The target is an NlpC/P60 domain-containing protein from Bacillaceae.

Target sequence: MGGSTPAAFGGSGYLNYVFNNVGISIPRTISSIWNATKPVSTPQVGDIVFFNTSSGPSHAGIYLGNNQFIHSGSSTGVTISDMNVSSWTTRYIGARTAL

Starting nanobody, numbered sequentially along the chain: EVQLVESGGGLVQAGGSLGLSCSASGLTFSDSIYGWYRQAPGKQREFVARILTSGGTTYADTVKGRFTISRDNAKNTVYLQMNSLKPEDTAVYYCSSLDSGGRQYWGQGTLVTVSS

Predicted structure:
């Protein structure tokens, strides 16, 4: 399992932690996770939601339903955010499945 | 080579309407995400609208209810219909795309001027 904890994760590290716990291997960076996943038109619980925070797919989290997603930032740690908040709505670029 | 070419900019009076087009080539159109951004003089470029491959759309709060983004996969063209225009909508409008590999591209821009 390695020595990582939720409080120590960067964005893609949290995704790796979660998927590894269910036996699914995913790449190490947000852009490579984007390229290794398949698009879905409507996110389902467990899908990855992606955001363009710089240039292209640069931030991601796990969809929890009800327009909520769990993700990690270097300054905030693991948190739940609402996709309806304008800072996330304006950056949203789609959902994808690793399953 | 990816090319995004905007057209339809011009001078319009406040309260008027204007339609912008963006022709895309050099990428698989149906697999790409498209958006519109704008840059007013002395300001940073800001997000206006995005349309996903699924057809889902998002808008900046400042344009919701007035602007509509659409796409025509058969014509490889993205549109921005702008209604109820205000002087603060004056800007260079840029088409942008995100291809299936997550690479972002920009057009050269088209000027929209809204006079009071």
């Amino acid at each position: 399992m390695g020595g990582s904890t939720p409080a120590a994760f960067g964005g893609s590290g949290y995704l790796n932690y979660v998927f590894n716990n269910v036996g699914i291997s995913i790449p190490r960076t947000i852009s490579s996770i984007w390229n290794a996943t398949k698009p879905v038109s409507t996110p389902q619980v467990g899908d990855i939601v992606f955001f363009n925070t710089s240039s292209g797919p640069s931030h991601a989290g796990i969809y929890l339903g009800n327009n909520q997603f769990i993700h990690s930032g270097s300054s905030t740690g693991v948190t739940i955010s609402d996709m309806n908040v304008s800072s996330w709505t304006t950056r949203y670029i789609g959902a994808r499945t690793a399953l | 080579e990816v090319q995004l070419v905007e057209s339809g900019g011009g001078l319009v009076q406040a309260g008027g309407s204007l339609g912008l087009s963006c022709s895309a080539s050099g990428l698989t159109f149906s697999d790409s995400i498209y958006g519109w951004y704008r840059q007013a003089p002395g300001k940073q470029r800001e997000f206006v609208a995005r349309i996903l491959t699924s057809g889902g759309t998002t808008y900046a709060d400042t344009v919701k209810g007035r602007f509509t983004i659409s796409r025509d996969n058969a014509k490889n063209t993205v549109y921005l219909q702008m209604n109820s225009l205000k002087p603060e909508d004056t800007a260079v409008y840029y088409c942008s795309s995100l291809d299936s590999g997550g690479r972002q591209y920009w057009g050269q821009g088209t000027l929209v001027t809204v006079s009071s």

All structures and outcomes here are computed predictions, and none has been measured in an experiment.

The first mutant makes two replacements in the binder's CDR3 loop, S100A and G102K. S100 has a backbone hydrogen bond to target W34, while G102 only grazes target W34, G56 and P57. The pair is predicted to destabilize the complex severely, so the starting design remains the baseline, the best design so far. No reliable binding arrangement emerges. Alanine can still make a backbone bond, so crowding by the long lysine is a plausible cause, though either replacement could be responsible.

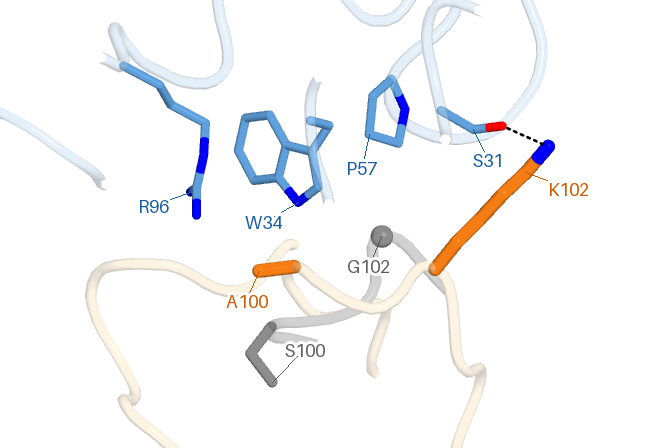
S100A and G102K near target S31, W34, P57 and R96, with old side chains in gray, new ones in orange and target residues in blue. These views use one predicted model apiece and draw its polar contacts as dashes; the text follows the consensus of the predictions, so the two can differ.

The next mutant combines T53Y in CDR2 with L98I in CDR3. T53 has no consistent contact with the target, and L98 rests against target W34, P57 and I93. The combination is expected to help and becomes the baseline. Y53 now reaches target P39, while I98 lies against target G56 and I93. Aromatic rings pack well against proline, which may explain the gain, but the two contributions cannot be separated.

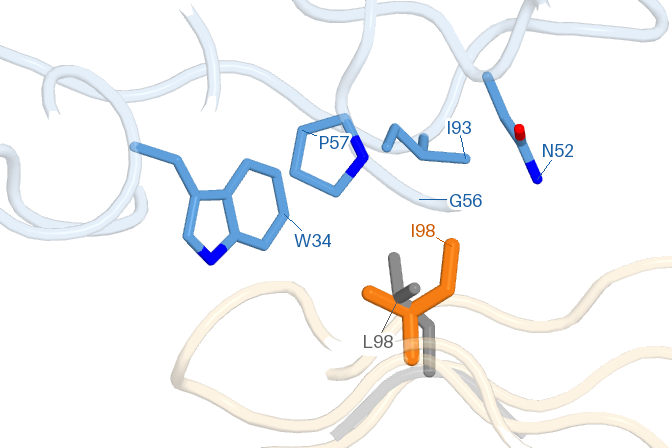
L98I among target W34, N52, G56, P57 and I93.

I98F and G102I change the isoleucine lying against target G56 and I93 and the glycine at the fringe of target W34, G56 and P57. The result is computed to be highly unfavorable, and the baseline stands. The nanobody can no longer be placed with confidence. Both replacements add bulk, perhaps more than fits between CDR3 and the target.

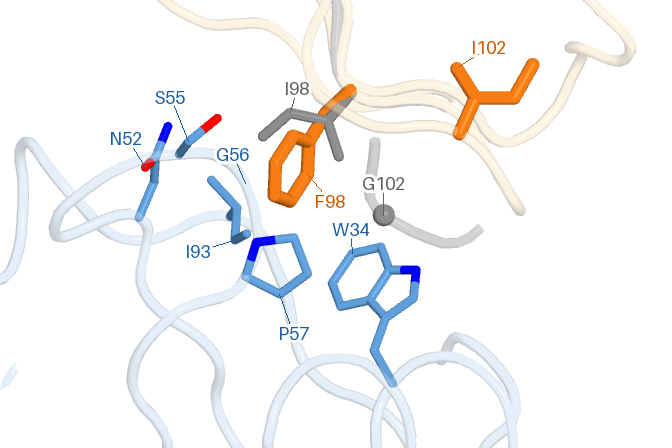
I98F and G102I, overlaid on the baseline's pose, with target W34, G56, P57 and I93.

I33W in CDR1 comes with Q104H in CDR3. I33 contacts target I93, while Q104 touches target S55 and hydrogen bonds to target N52 and the backbone of G56. This mutant is expected to hurt badly and is dropped. Its position on the target is uncertain. Tryptophan may be too large for the space beside I93, and a histidine ring may fail to reproduce glutamine's bonds.

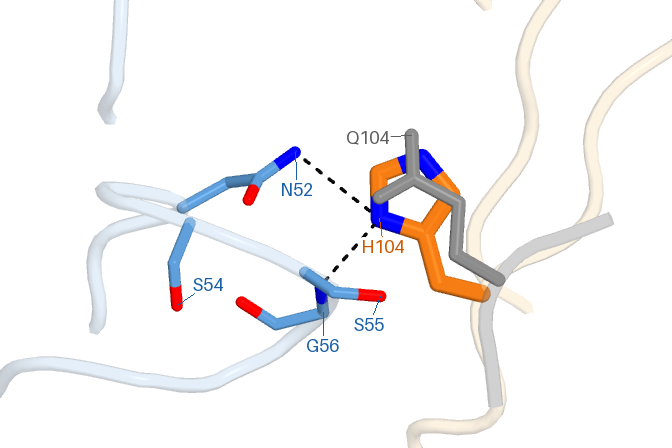
Q104H beside target N52, S54, S55 and G56.

S100N and Q104N put asparagine in place of the serine bonded to target W34 and the glutamine bonded to target N52 and G56. Together they are predicted to destabilize the complex, and the baseline is unchanged. N100 keeps the backbone bond and adds a hydrogen bond to target R96, while N104 bonds to target S55 in place of its former partners. Binder Y53 gains a bond to the backbone of target A95 and binder I98 reaches target P57, but binder G101 loses its backbone bond to target N35. With gains and losses mixed, the contacts offer no clear explanation.

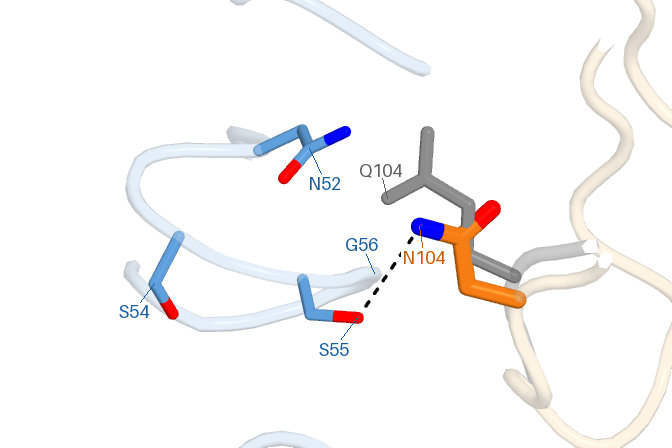
Q104N with target N52, S54, S55 and G56.

Another mutant pairs I98T, at the contact with target G56 and I93, with Q104R, facing target N52, S55 and G56. It is computed to be very unfavorable and is set aside. No dependable complex is modelled. Threonine offers less nonpolar surface than isoleucine, and arginine may be too long for the glutamine's site.

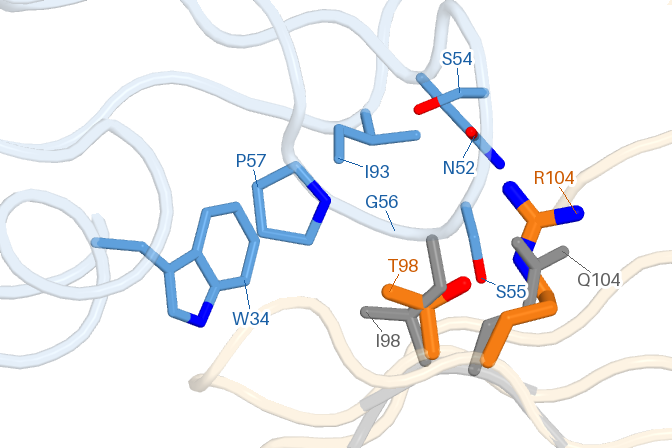
I98T and Q104R, superimposed on the baseline's pose, near target W34, N52, S55, G56 and I93.

S54D and G102D introduce two aspartates. Binder S54, in CDR2, sits against target S41, and G102 skims target W34, G56 and P57. The pair is predicted to destabilize the complex greatly and is not kept. The binding geometry becomes unclear, possibly because these carboxylates would shed water without finding a compensating charge. Lysine, isoleucine and aspartate at 102 have now all accompanied large losses, suggesting a need for glycine, although none appears alone.

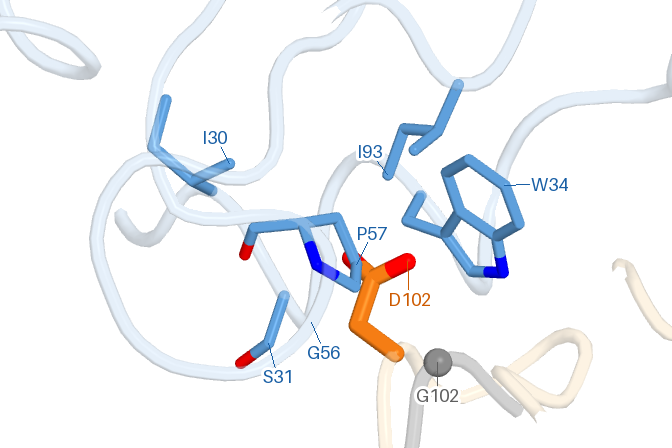
G102D, laid onto the baseline's pose, near target S31, W34, G56 and P57.

I33T and Q104E alter the binder's contact with target I93 and its bonds to target N52 and G56. The outcome is computed to be roughly neutral, so the baseline stays. T33 hardly reaches I93, while E104 hydrogen bonds to N52 and S55 and lies against S55 and G56 of the target. Binder I98 picks up target W34 and P57, and binder G101 loses its bond to target N35. Glutamate has nearly the shape of glutamine, and the small trades may cancel.

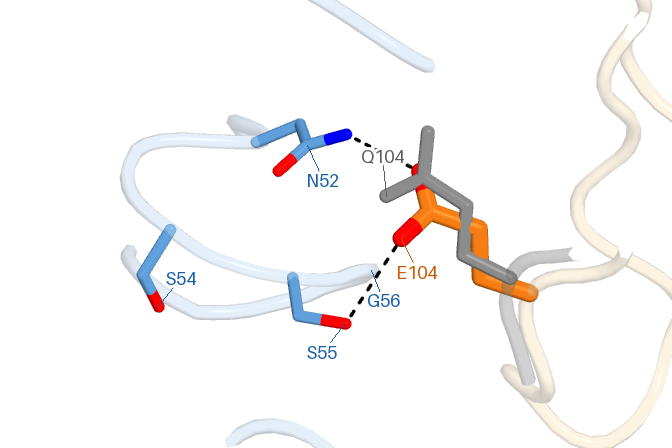
Q104E facing target N52, S54, S55 and G56.

The same positions, touching target I93 and the stretch around target S55, next receive I33Y and Q104H. This is expected to hurt considerably, and neither is retained. Again there is no trustworthy placement. Both mutants with an aromatic residue at 33 also carry H104, so crowding at 33 cannot be distinguished from a poor fit at 104.

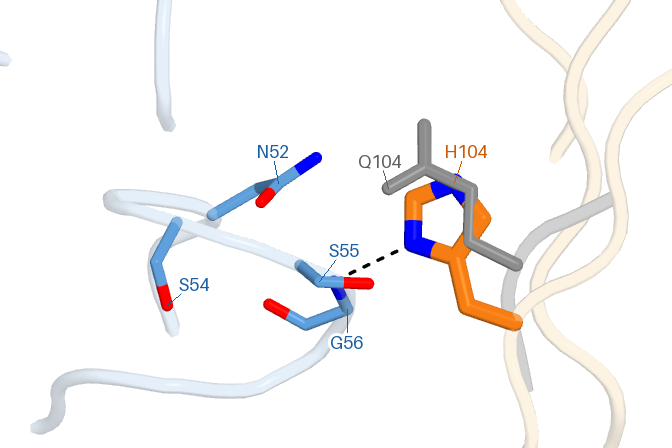
Q104H and the neighboring target residues N52, S54, S55 and G56.

Y53H and I98T replace the tyrosine on target P39 and the isoleucine on target G56 and I93. The mutant is predicted to be strongly destabilizing and is discarded. Its contacts cannot be read reliably. Both new side chains are smaller and more polar, so weakened hydrophobic packing is a reasonable guess.

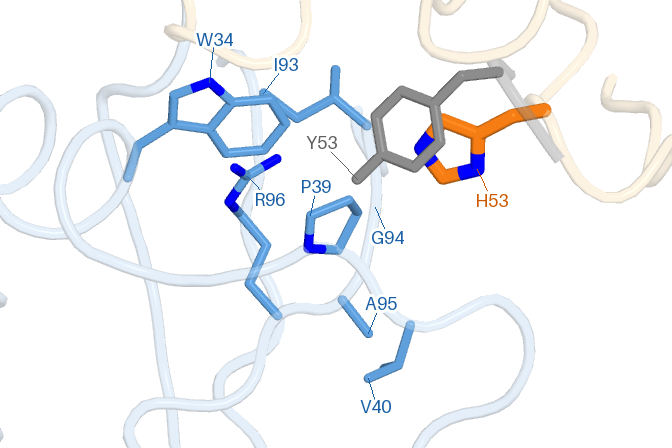
Y53H near target W34, P39, V40 and A95.

L52I in CDR2 is combined with G101L in CDR3. L52 nestles against target Y92 and I93, and G101 has its backbone bond to target N35. The pair is computed to be unfavorable, leaving the baseline in place. I52 retains only I93, and L101 merely brushes target W34 and N35. Binder Y53 gains the bond to target A95, but this probably does not repay the lost Y92 contact and N35 bond.

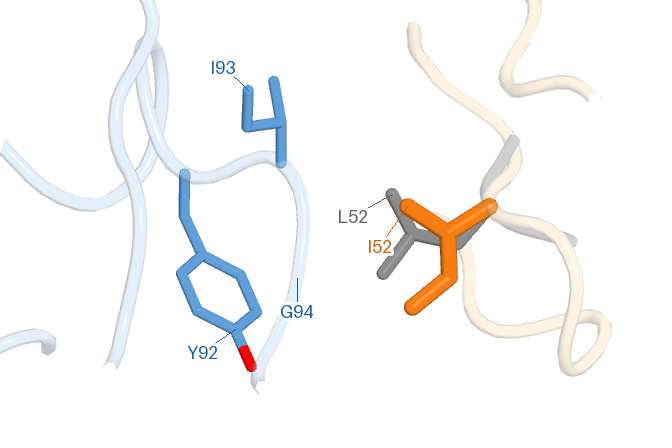
L52I against target Y92, I93 and G94.

R50D and S54K both lie in CDR2. R50 hydrogen bonds to the backbones of target T90 and Y92 and leans on target I93, while binder S54 touches target S41. These replacements are expected to hurt severely and are dropped. No convincing binding mode remains. Arginine can donate hydrogen bonds to backbone carbonyls, which the short, negative aspartate cannot do, though the lysine may also contribute to the loss.

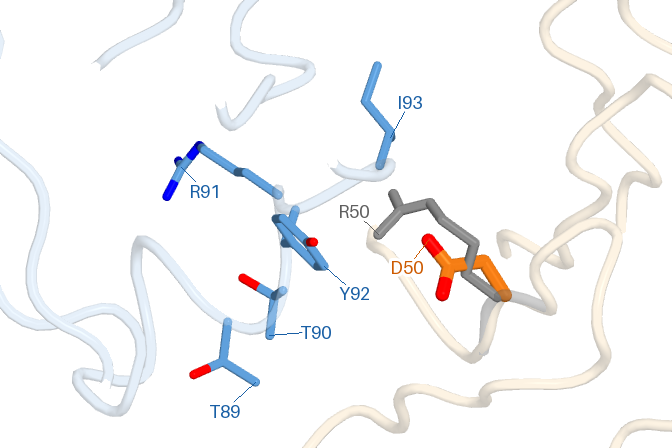
R50D, overlaid on the baseline's pose, with target T89, T90, R91, Y92 and I93.

I98L restores the original leucine at the contact with target G56 and I93, and Q104S shortens the side chain bonded to target N52 and G56. The mutant is computed to be far less favorable than the baseline, which stands. L98 contacts target W34, P57 and I93, as it does in the starting design, and binder T58 gains target T90. S104, however, scarcely meets target S55 and G56 and makes neither hydrogen bond. Serine is probably too short to anchor this end of CDR3, although the leucine may share the blame.

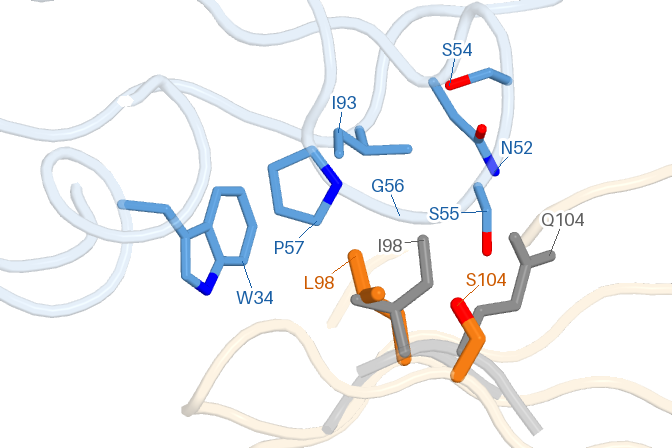
I98L and Q104S with target W34, N52, S55, G56, P57 and I93.

I33V and Q104N each remove one carbon, from the residue on target I93 and from the residue bonded to target N52 and G56. They are predicted to stabilize the complex, and both join the baseline. V33 touches target W34 as well as I93, and N104 bonds to target S55. Binder I98 adds target W34 and P57, and binder Y53 bonds to the backbone of target A95, while binder G101 gives up its bond to target N35. Closer packing around W34 may explain the gain. Since Q104N is computed to be unfavorable alongside S100N, its value may depend on its partner.

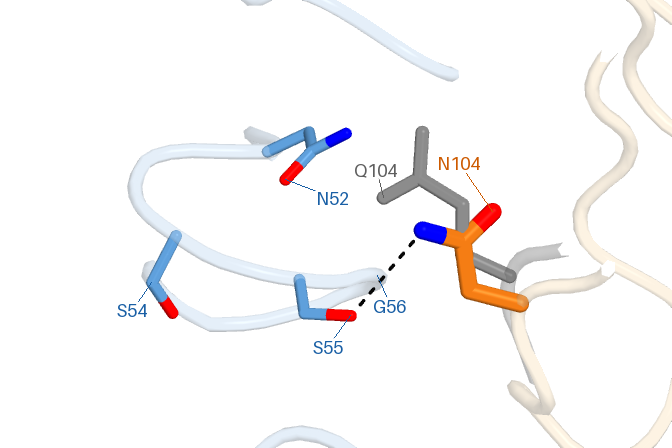
Q104N alongside target N52, S54, S55 and G56.

Y53V and I98E follow. In this baseline, Y53 contacts target W34, P39 and A95, and I98 sits among target W34, G56, P57 and I93. The pair is expected to hurt greatly and is rejected. The predicted arrangement is unreliable. Glutamate would put a charge in a largely nonpolar patch, and valine lacks both the reach and the hydroxyl of tyrosine.

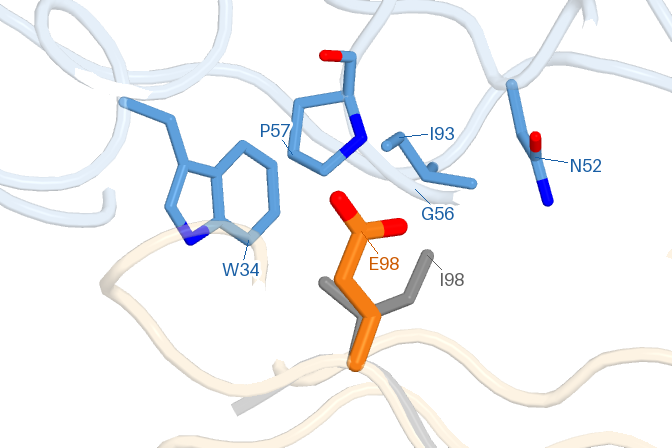
I98E, superimposed on the baseline's pose, among target W34, N52, G56, P57 and I93.

S100N and G101T change adjacent CDR3 residues. S100 holds its backbone bond to target W34, while G101 now makes only glancing contact with target S31, W34 and N35. The result is computed to be favorable and becomes the baseline. N100 keeps the W34 bond and engages target R96 through both backbone and side chain, and T101 settles against N35. Modest polar side chains seem to suit this polar edge of the site, though neither replacement can be credited alone.

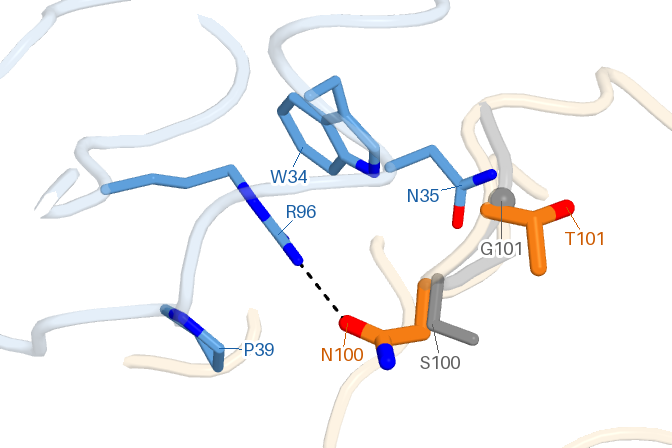
S100N and G101T near target W34, N35, P39 and R96.

T58N changes a CDR2 residue resting on target T89, and N100S reverts the asparagine bonded to target W34 and R96. This mutant is predicted to leave stability about the same, so the baseline is retained. N58 still touches T89. S100 keeps the W34 bond but loses R96, and binder I98 gains target N52. The R96 bonds may therefore be dispensable, unless the other changes offset their loss.

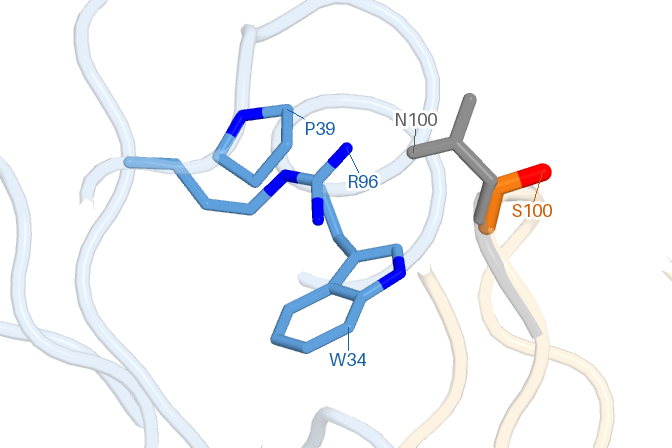
N100S beside target W34, P39 and R96.

Y53D and D99Y exchange a tyrosine and an aspartate between CDR2 and CDR3. Y53 lies against target W34 and P39 and bonds to target A95, while D99 has a backbone bond to W34. The exchange is predicted to destabilize the complex sharply and is not adopted. No well-defined interface results. Aspartate probably cannot replace the ring's packing, and tyrosine at 99 may disturb the shape of CDR3.

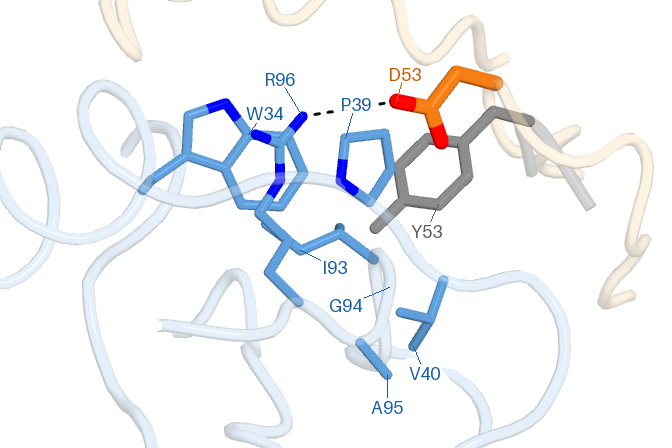
Y53D with target W34, P39, A95 and R96.

The best design overall is thus the one reached with S100N and G101T, which also carries I33V, T53Y, L98I and Q104N. It is computed to be far more favorable than the start, with moderate confidence in its modelled interface.

Its sequence: EVQLVESGGGLVQAGGSLGLSCSASGLTFSDSVYGWYRQAPGKQREFVARILYSGGTTYADTVKGRFTISRDNAKNTVYLQMNSLKPEDTAVYYCSSIDNTGRNYWGQGTLVTVSS

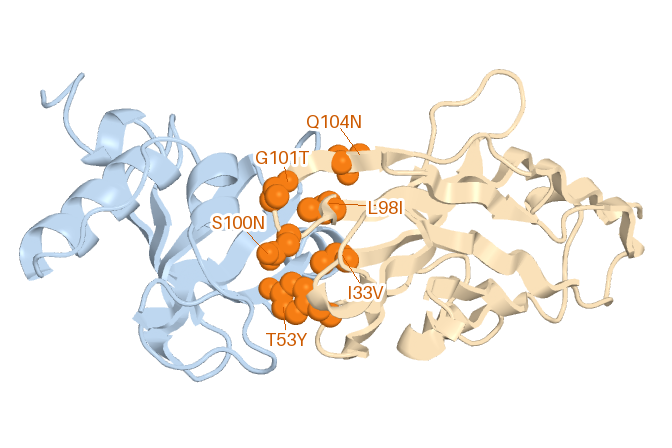
The whole final complex, with the target in pale blue, the binder in pale orange and side chains that differ from the start as orange spheres.

For this target, the predictions favor compact hydrophobic side chains against W34, P57 and I93. The binder supplies valine at 33 and isoleucine at 98, with leucine at 52 covering target Y92 and I93. Beside them, the favored choices are tyrosine at 53, spanning target W34, P39 and A95, and arginine at 50, bonding to the backbones of target T90 and Y92. Binder F47, S54 and T58 add contacts with target T90, S41 and T89, respectively.

Along CDR3, the predictions favor backbone bonds from 99 and 100 to target W34, with asparagine or serine at 100 and threonine at 101. Position 104 appears to need a polar side chain that can bond to target N52 or S55, as asparagine, glutamine and glutamate do.

They disfavor mutants with aromatics at 33, an aromatic, polar or charged residue at 98, histidine, arginine or serine at 104, a charge at 54, or the loss of binder R50, Y53 or G102. Because every mutant changes two residues, each of these preferences is an inference from paired replacements.